Student: What are the two sequences?

Tutor: The target is a putative Fis-like DNA-binding protein from bacteria: MNKKMVMAEDLETITLKQVVKDTLRNYFSNIGSEQPVDFYSILLEEIERPLLEVLINHTHYNQVKMANILGISRGTLRKKLKQYGMLD

The starting design is a 94-residue minibinder: DDEEEKKKKREKLVKKIKKDIEEYDKELKKELKEVKKDPNYKYKKTRIKQKYFVRFLLLMIVLLLQFVPANDPKKYFEMAELLNEKIKYILSLD

Predicted structure:
């Protein structure tokens, strides 16, 4: 079991999909009897919060443009902004 | 010229990621301590562990996006090992 340097051909087989799957598999396989709670919401918030912060600056606070870029309704966007404390 | 600039950008990113890892580790320990007194400790502890697992996973993704296409496996695995140690710590929490 060698955890040191990995050869270049190992890099050719490393994909984002594989790394994400292996990391998640390792995590869920090793939590024992602990039950995950709200995992989807937690994952989503960690991605959505920085995404929305960037889009606010990118669109100059234009919620219509933000909703269009995200492919969601303006109402859905406002709900997310309120949830994350980014409305007002 | 261009290679030197790209190397400096990657070194800056490594320092930033190391700083983020340290900050997250500190925040994790602080949040766990704060909820230890809470009647709903088990539920809140699980949520905190999941939040920081997700954060370390996202940093690993950032490393992949920056270093694997650049064909720099040594730097990727050095940083990935650090992130895996933090995930291992999370998994060891009671």
């Amino acid at each position: 079991m060698n955890k040191k340097m990995v050869m270049a051909e190992d890099l050719e087989t490393i994909t984002l999909k594989q790394v994400v799957k292996d990391t998640l598999r390792n995590y869920f396989s090793n939590i024992g009897s602990e039950q995950p709670v709200d995992f989807y919401s937690i994952l989503l918030e960690e991605i959505e919060r920085p995404l929305l912060e960037v889009l606010i600056n990118h669109t100059h606070y234009n919620q219509v443009k933000m909703a269009n870029i995200l492919g969601i309704s303006r109402g859905t966007l406002r709900k997310k902004l309120k949830q994350y404390g980014m409305l007002d | 010229d261009d290679e030197e600039e790209k190397k400096k950008k990657r070194e800056k990113l490594v320092k930033k990621i190391k700083k983020d890892i340290e900050e997250y580790d500190k925040e994790l320990k602080k949040e766990l301590k704060e909820v230890k007194k809470d009647p709903n400790y088990k539920y809140k502890k699980t949520r905190i562990k999941q939040k920081y697992f997700v954060r370390f996973l996202l940093l690993m993704i950032v490393l992949l996006l920056q270093f694997v296409p650049a064909n720099d496996p040594k730097k990727y695995f050095e940083m990935a090992e650090l992130l895996n140690e933090k995930i291992k710590y999370i998994l060891s929490l009671d």

Student: And where do they meet?

Tutor: The binder's second and third helices lie against a largely hydrophobic patch on the target, which includes Leu16, Val19, Val20, Leu24, Tyr27 and Phe39. Along one edge are the target's acidic Glu34, Asp38 and Glu46. All the structures and outcomes we discuss are a model's predictions, plausible but untested by experiment. Each candidate carries substitutions in the binder and is compared with the incumbent, the best design so far.

Student: Take I90M. Ile90, in the third helix, only grazes target Tyr27.

Tutor: Predicted affinity is about the same, so the starting design remains the incumbent. Met90 finds no lasting partner, and this position probably lies too far out to matter much.

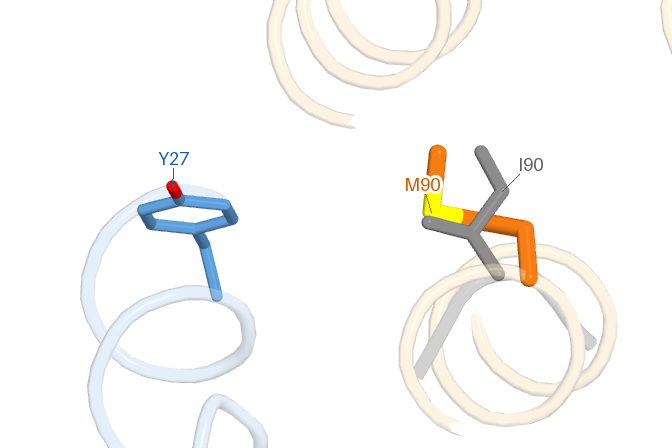
I90M near target Tyr27, with the old side chain in gray, the new one in orange and target residues in blue. Throughout, dashed lines are the polar contacts of just the one model drawn; the description keeps to bonds found in a majority of the models.

Student: What about K49I? Lys49, in the second helix, forms a salt bridge with target Glu34.

Tutor: Predicted binding is weaker, and the model no longer places the binder reliably. Isoleucine cannot pair with a carboxylate, so the lost charge is a likely cause.

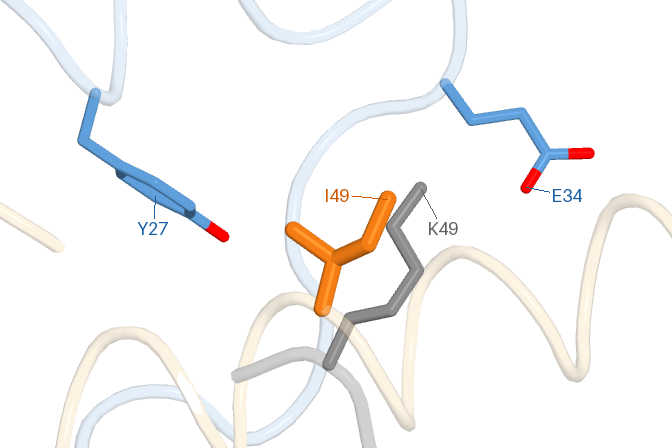
K49I with target Tyr27 and Glu34.

Student: In F53Y+N71H, Phe53 sits among target Thr23, Leu24, Tyr27 and Phe39, while Asn71 is in a loop with no stable target contact.

Tutor: This candidate scores below the incumbent, and its binding geometry is uncertain. A hydroxyl may be unwelcome in that mostly nonpolar pocket, but I cannot separate its effect from the histidine's.

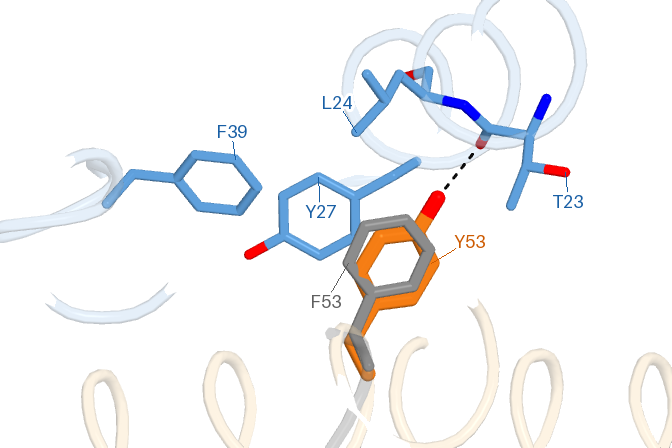
F53Y with target Thr23, Leu24, Tyr27 and Phe39.

Student: How does Y43D+L57F fare? Tyr43 rests on target Val37 and hydrogen-bonds to Asp38, and Leu57 touches target Thr23 and Leu24.

Tutor: The modelled interface deteriorates, leaving no dependable structure to inspect. Aspartate could repel target Asp38, and phenylalanine could crowd the space leucine fills. Either might be enough.

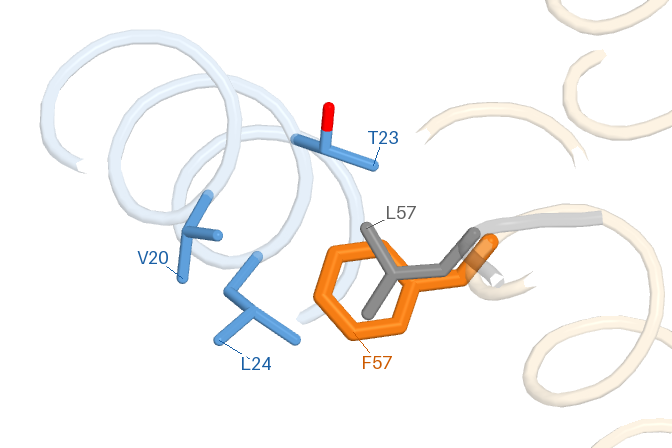
L57F with target Val20, Thr23 and Leu24.

Student: Then R47Q+M60D. Arg47 lies against target Val37 and Ile42 and makes a salt bridge with Asp38. Met60 covers target Val19.

Tutor: Predicted affinity is lower, again without a trustworthy placement. The pair removes a complementary charge and puts a carboxylate where a nonpolar contact was, and both are plausibly costly.

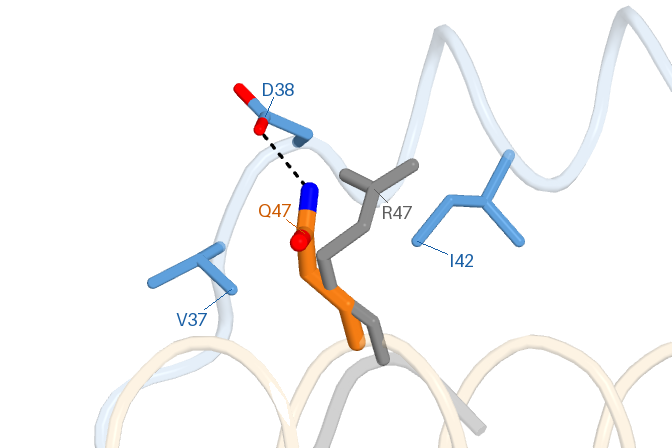
R47Q with target Val37, Asp38 and Ile42.

Student: And V54M? Val54 nestles against target Phe39, Leu43 and Glu46.

Tutor: It is predicted to be harmful, and the model cannot settle on how the proteins meet. Methionine is hydrophobic too, so I suspect shape: its longer chain may not fit where a compact valine does.

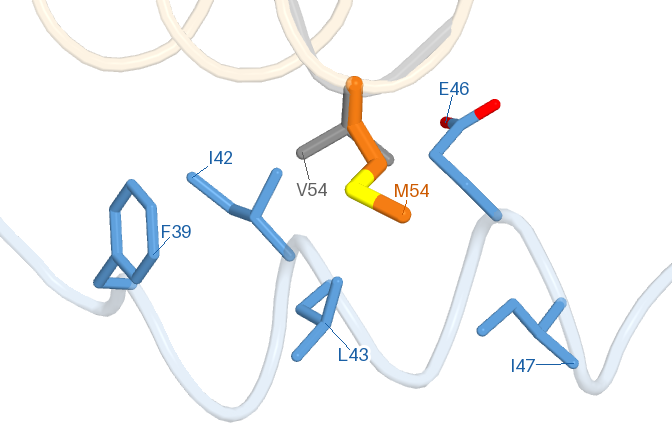
V54M with target Phe39, Ile42, Leu43, Glu46 and Ile47.

Student: What does L91A do? Leu91, near the end of the third helix, leans on target Tyr27 and Asn30.

Tutor: Predicted affinity is much higher, and this becomes the incumbent. Ala91 touches the same residues. Binder Gln50 now reaches target Tyr27, and a backbone hydrogen bond links binder Asn84 with target Asn26, although binder Leu57 and Leu58 give up some packing. The smaller side chain probably lets the third helix settle closer to the target.

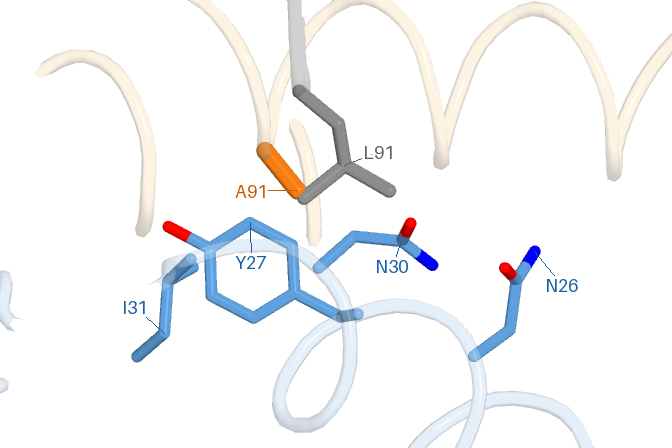
L91A with target Asn26, Tyr27, Asn30 and Ile31.

Student: Consider P73L+S92K, at opposite ends of that helix. Pro73 contacts target Leu11, and Ser92 just brushes target Asn30.

Tutor: The modelled interface improves, and both substitutions join Ala91 in the incumbent. Lys92 lies against target Asn30, while Leu73 leaves target Leu11 and only skims Ile14. Binder Val68 also shifts from target Leu11 to Ile14. Lysine's reach might help, as might replacing the proline, but the credit belongs to the pair.

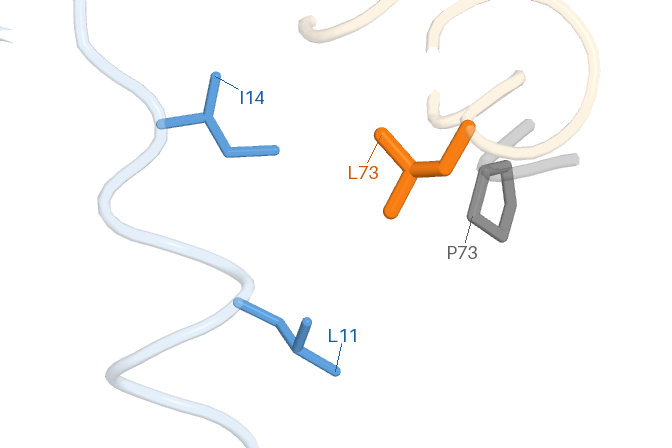
P73L with target Leu11 and Ile14.

Student: Now Y76V+A91T. Tyr76 rests against target Ile14, and Ala91 against target Tyr27 and Asn30.

Tutor: Predicted binding is far weaker. Val76 has no regular target contact, and binder Val68 and Phe77 lose Ile14 too. Thr91 adds a contact with target Ile31, but binder Gln50 comes away from Tyr27. Renewed bulk at 91 would fit the result with leucine, though removing the ring at 76 could matter just as much.

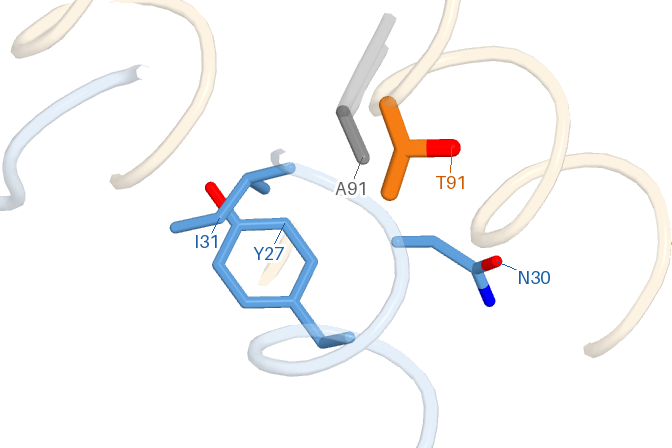
A91T with target Tyr27, Asn30 and Ile31.

Student: What happens with F53Y+V68F? Phe53 is still in its pocket, and Val68 touches target Ile14.

Tutor: The candidate scores far below the incumbent. Phe68 keeps the Ile14 contact, and Tyr53 hydrogen-bonds to target Thr23 and the backbone of Leu24. However, binder Val54, Leu57 and Ile61 lose their packing on target Phe39, Thr23 and Val20, respectively. Accommodating the hydroxyl may pry the helix away, though the larger residue at 68 could contribute.

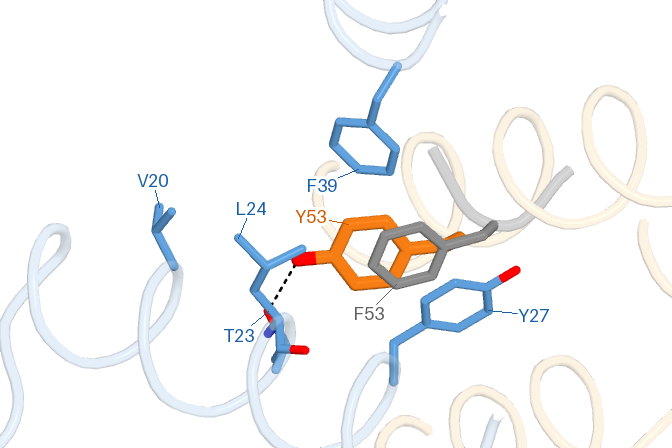
F53Y with target Val20, Thr23, Leu24, Tyr27 and Phe39.

Student: How about L64Y+L73K? Leu64, in the second helix, meets target Leu16 and Val19, and Leu73 has only that faint contact with target Ile14.

Tutor: Predicted binding is stronger, so both are carried forward. Tyr64 spreads across target Ile14, Thr15, Leu16 and Val19, and hydrogen-bonds to the backbone of Ile14 and Leu16. Lys73 lies against target Leu11, as binder Val68 and Phe77 now do. Tyrosine seems well suited to a spot where a loop enters a helix, offering backbone groups beside nonpolar surface, but this candidate alone cannot divide the credit.

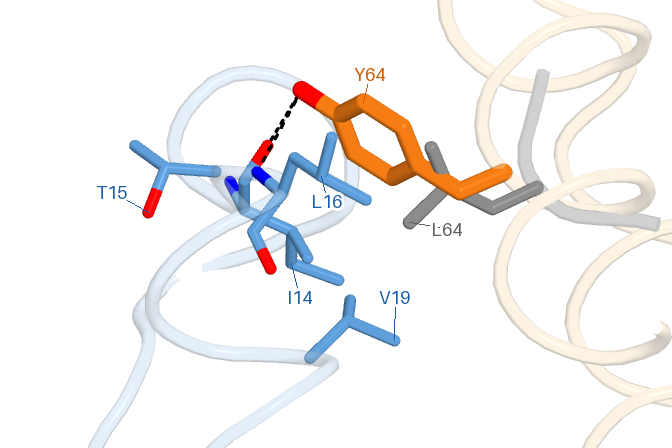
L64Y with target Ile14, Thr15, Leu16 and Val19.

Student: Next is N84D. Asn84 hydrogen-bonds to target Asn26, both by a side-chain bond and by one involving backbone.

Tutor: Predicted affinity is essentially unchanged, and the incumbent stays. Asp84 keeps only the backbone bond, which suggests the other contributes little or its loss is offset.

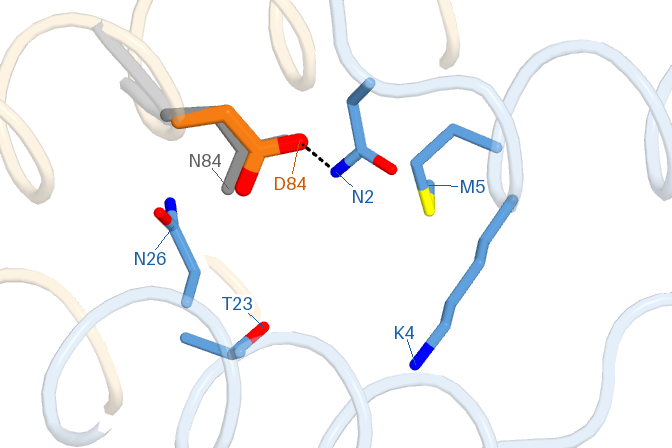
N84D with target Asn2, Lys4, Met5, Thr23 and Asn26.

Student: And K88E? Lys88 lies along target Asn30.

Tutor: It is predicted to be harmless, but brings no gain and is not kept. Glu88 touches the same residue. Because asparagine is neutral, the sign of the charge probably matters little here.

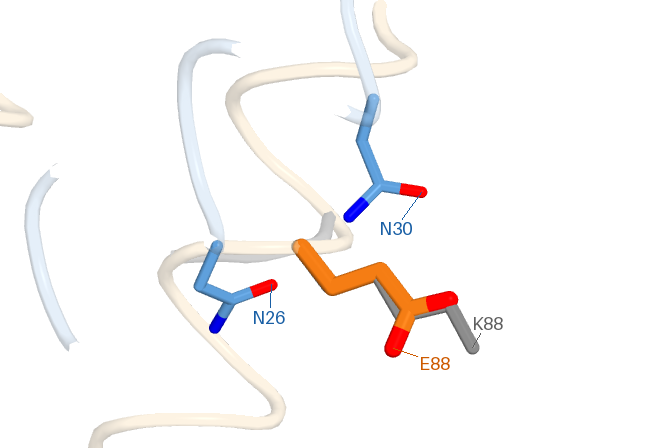
K88E with target Asn26 and Asn30.

Student: What of V62K? Val62 is in the second helix, with no consistent target contact.

Tutor: It scores level with the incumbent, which stays. Lys62 does not engage the target either, so it presumably points away from the interface.

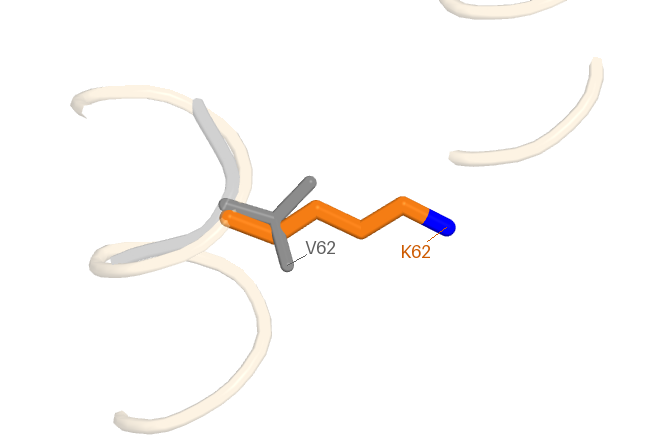
V62K, with no target residue near enough to be drawn.

Student: In K73L+K92T, Lys73 is against target Leu11 and Lys92 against target Asn30.

Tutor: Predicted binding hardly changes, and the incumbent keeps both lysines. Leu73 makes only glancing contact with target Ile14, and Thr92 with Asn30. Neither lysine appears essential, which points toward Tyr64 as the source of the previous gain, although the accompanying change at 92 keeps this from being a clean test.

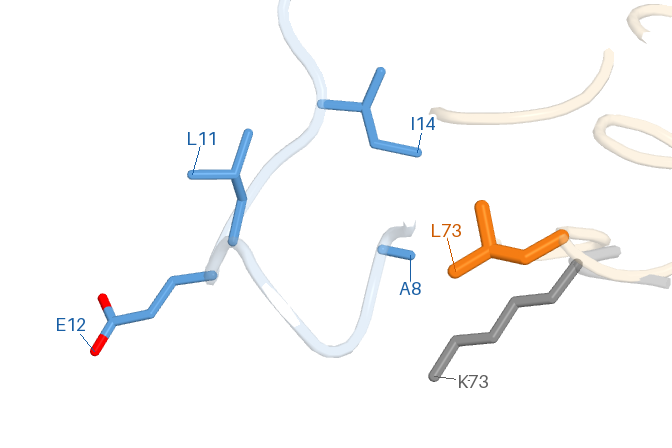
K73L with target Ala8, Leu11, Glu12 and Ile14.

Student: What about T46V+K92T? Thr46 hydrogen-bonds to target Glu34 and also touches Pro36 and Val37, while Lys92 has its Asn30 contact.

Tutor: The modelled interface holds about steady, so the incumbent is retained. Val46 keeps the packing without the hydrogen bond, and Thr92 again only just reaches target Asn30. Valine resembles threonine in shape, which may count for more here than the hydroxyl.

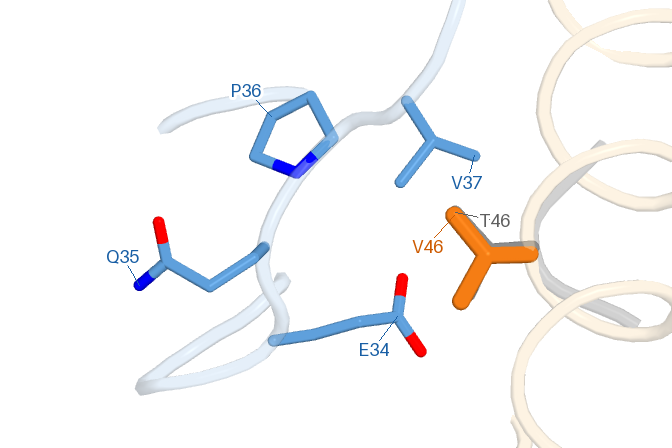
T46V with target Glu34, Gln35, Pro36 and Val37.

Student: Take Q50F+F53Y. Gln50 fits among target Tyr27, Pro36, Phe39 and Ile42, and hydrogen-bonds to the backbone of Val37. Phe53 fills the neighbouring pocket.

Tutor: Predicted affinity is much lower. Phe50 loses the backbone bond and the contact with target Pro36. Tyr53 again bonds to target Thr23 and Leu24 but leaves Phe39, and the same packing by binder Val54, Leu57 and Ile61 disappears as with F53Y+V68F. That repetition casts suspicion on tyrosine, though it never appears alone and losing the glutamine may add to the damage.

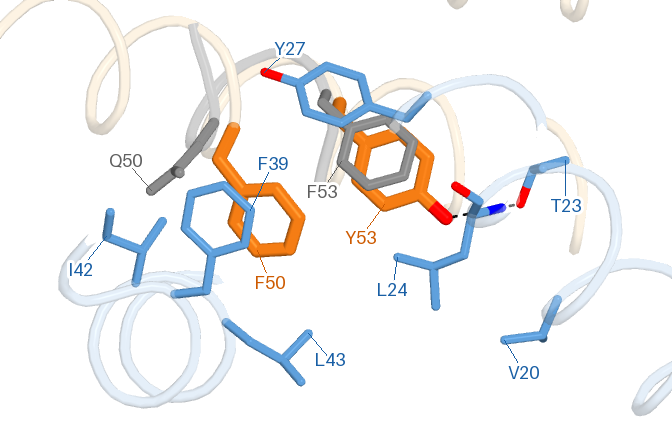
Q50F+F53Y with target Val20, Thr23, Leu24, Tyr27, Phe39, Ile42 and Leu43.

Student: And R55E+L65F? Arg55 forms a salt bridge with target Glu46, and Leu65 lightly touches target Leu16.

Tutor: The pair is predicted to be harmful. Phe65 does make fuller contact with target Leu16, but Glu55 puts a negative charge beside target Glu46. Trading attraction for repulsion is the likelier explanation, although neither substitution is isolated.

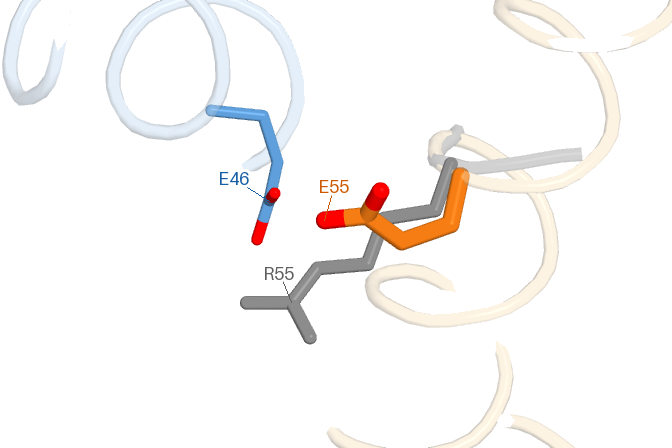
R55E with target Glu46.

Student: Which design comes out best overall?

Tutor: The incumbent carrying L64Y+P73K+L91A+S92K relative to the start. Its predicted binding is much stronger than the starting design's, and its interface is modelled with confidence. Its sequence is: DDEEEKKKKREKLVKKIKKDIEEYDKELKKELKEVKKDPNYKYKKTRIKQKYFVRFLLLMIVLYLQFVPANDKKKYFEMAELLNEKIKYIAKLD

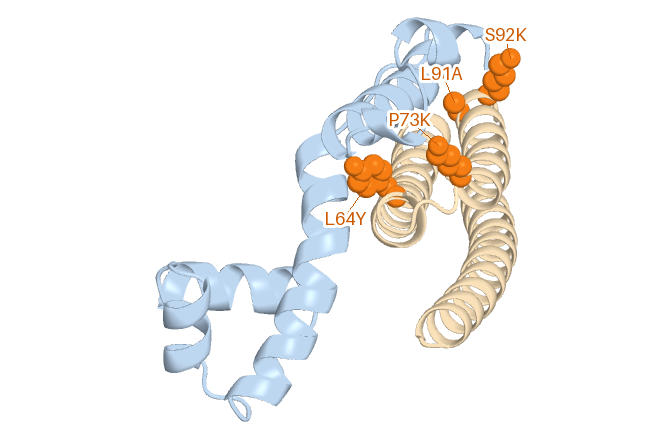
The whole final complex, with the target in pale blue, the binder in pale orange and side chains that differ from the start as orange spheres.

Student: So what does this target want from a binder?

Tutor: The predictions favor a closely fitted nonpolar core on the second helix: Phe53 in the pocket by target Leu24 and Phe39, a compact Val54, and Leu57, Met60 and Ile61 along target Thr23, Val19 and Val20. Around it, they favor polar groups that reach target backbone, namely Gln50 at Val37 and Tyr64 at Ile14 and Leu16. Binder Arg47, Lys49 and Arg55 complement target Asp38, Glu34 and Glu46. The clearest single gain comes from a small residue, alanine, at 91, facing target Tyr27 and Asn30.

They argue against a longer side chain at 54 or losing the charge at 49. From paired substitutions, and so less certainly, they also discourage tyrosine at 53, shrinking Tyr76, and placing acids opposite the target's acidic edge or on its nonpolar patch. Binder positions 46, 62, 73, 84, 88, 90 and 92 appear more forgiving, at least for the residues tried.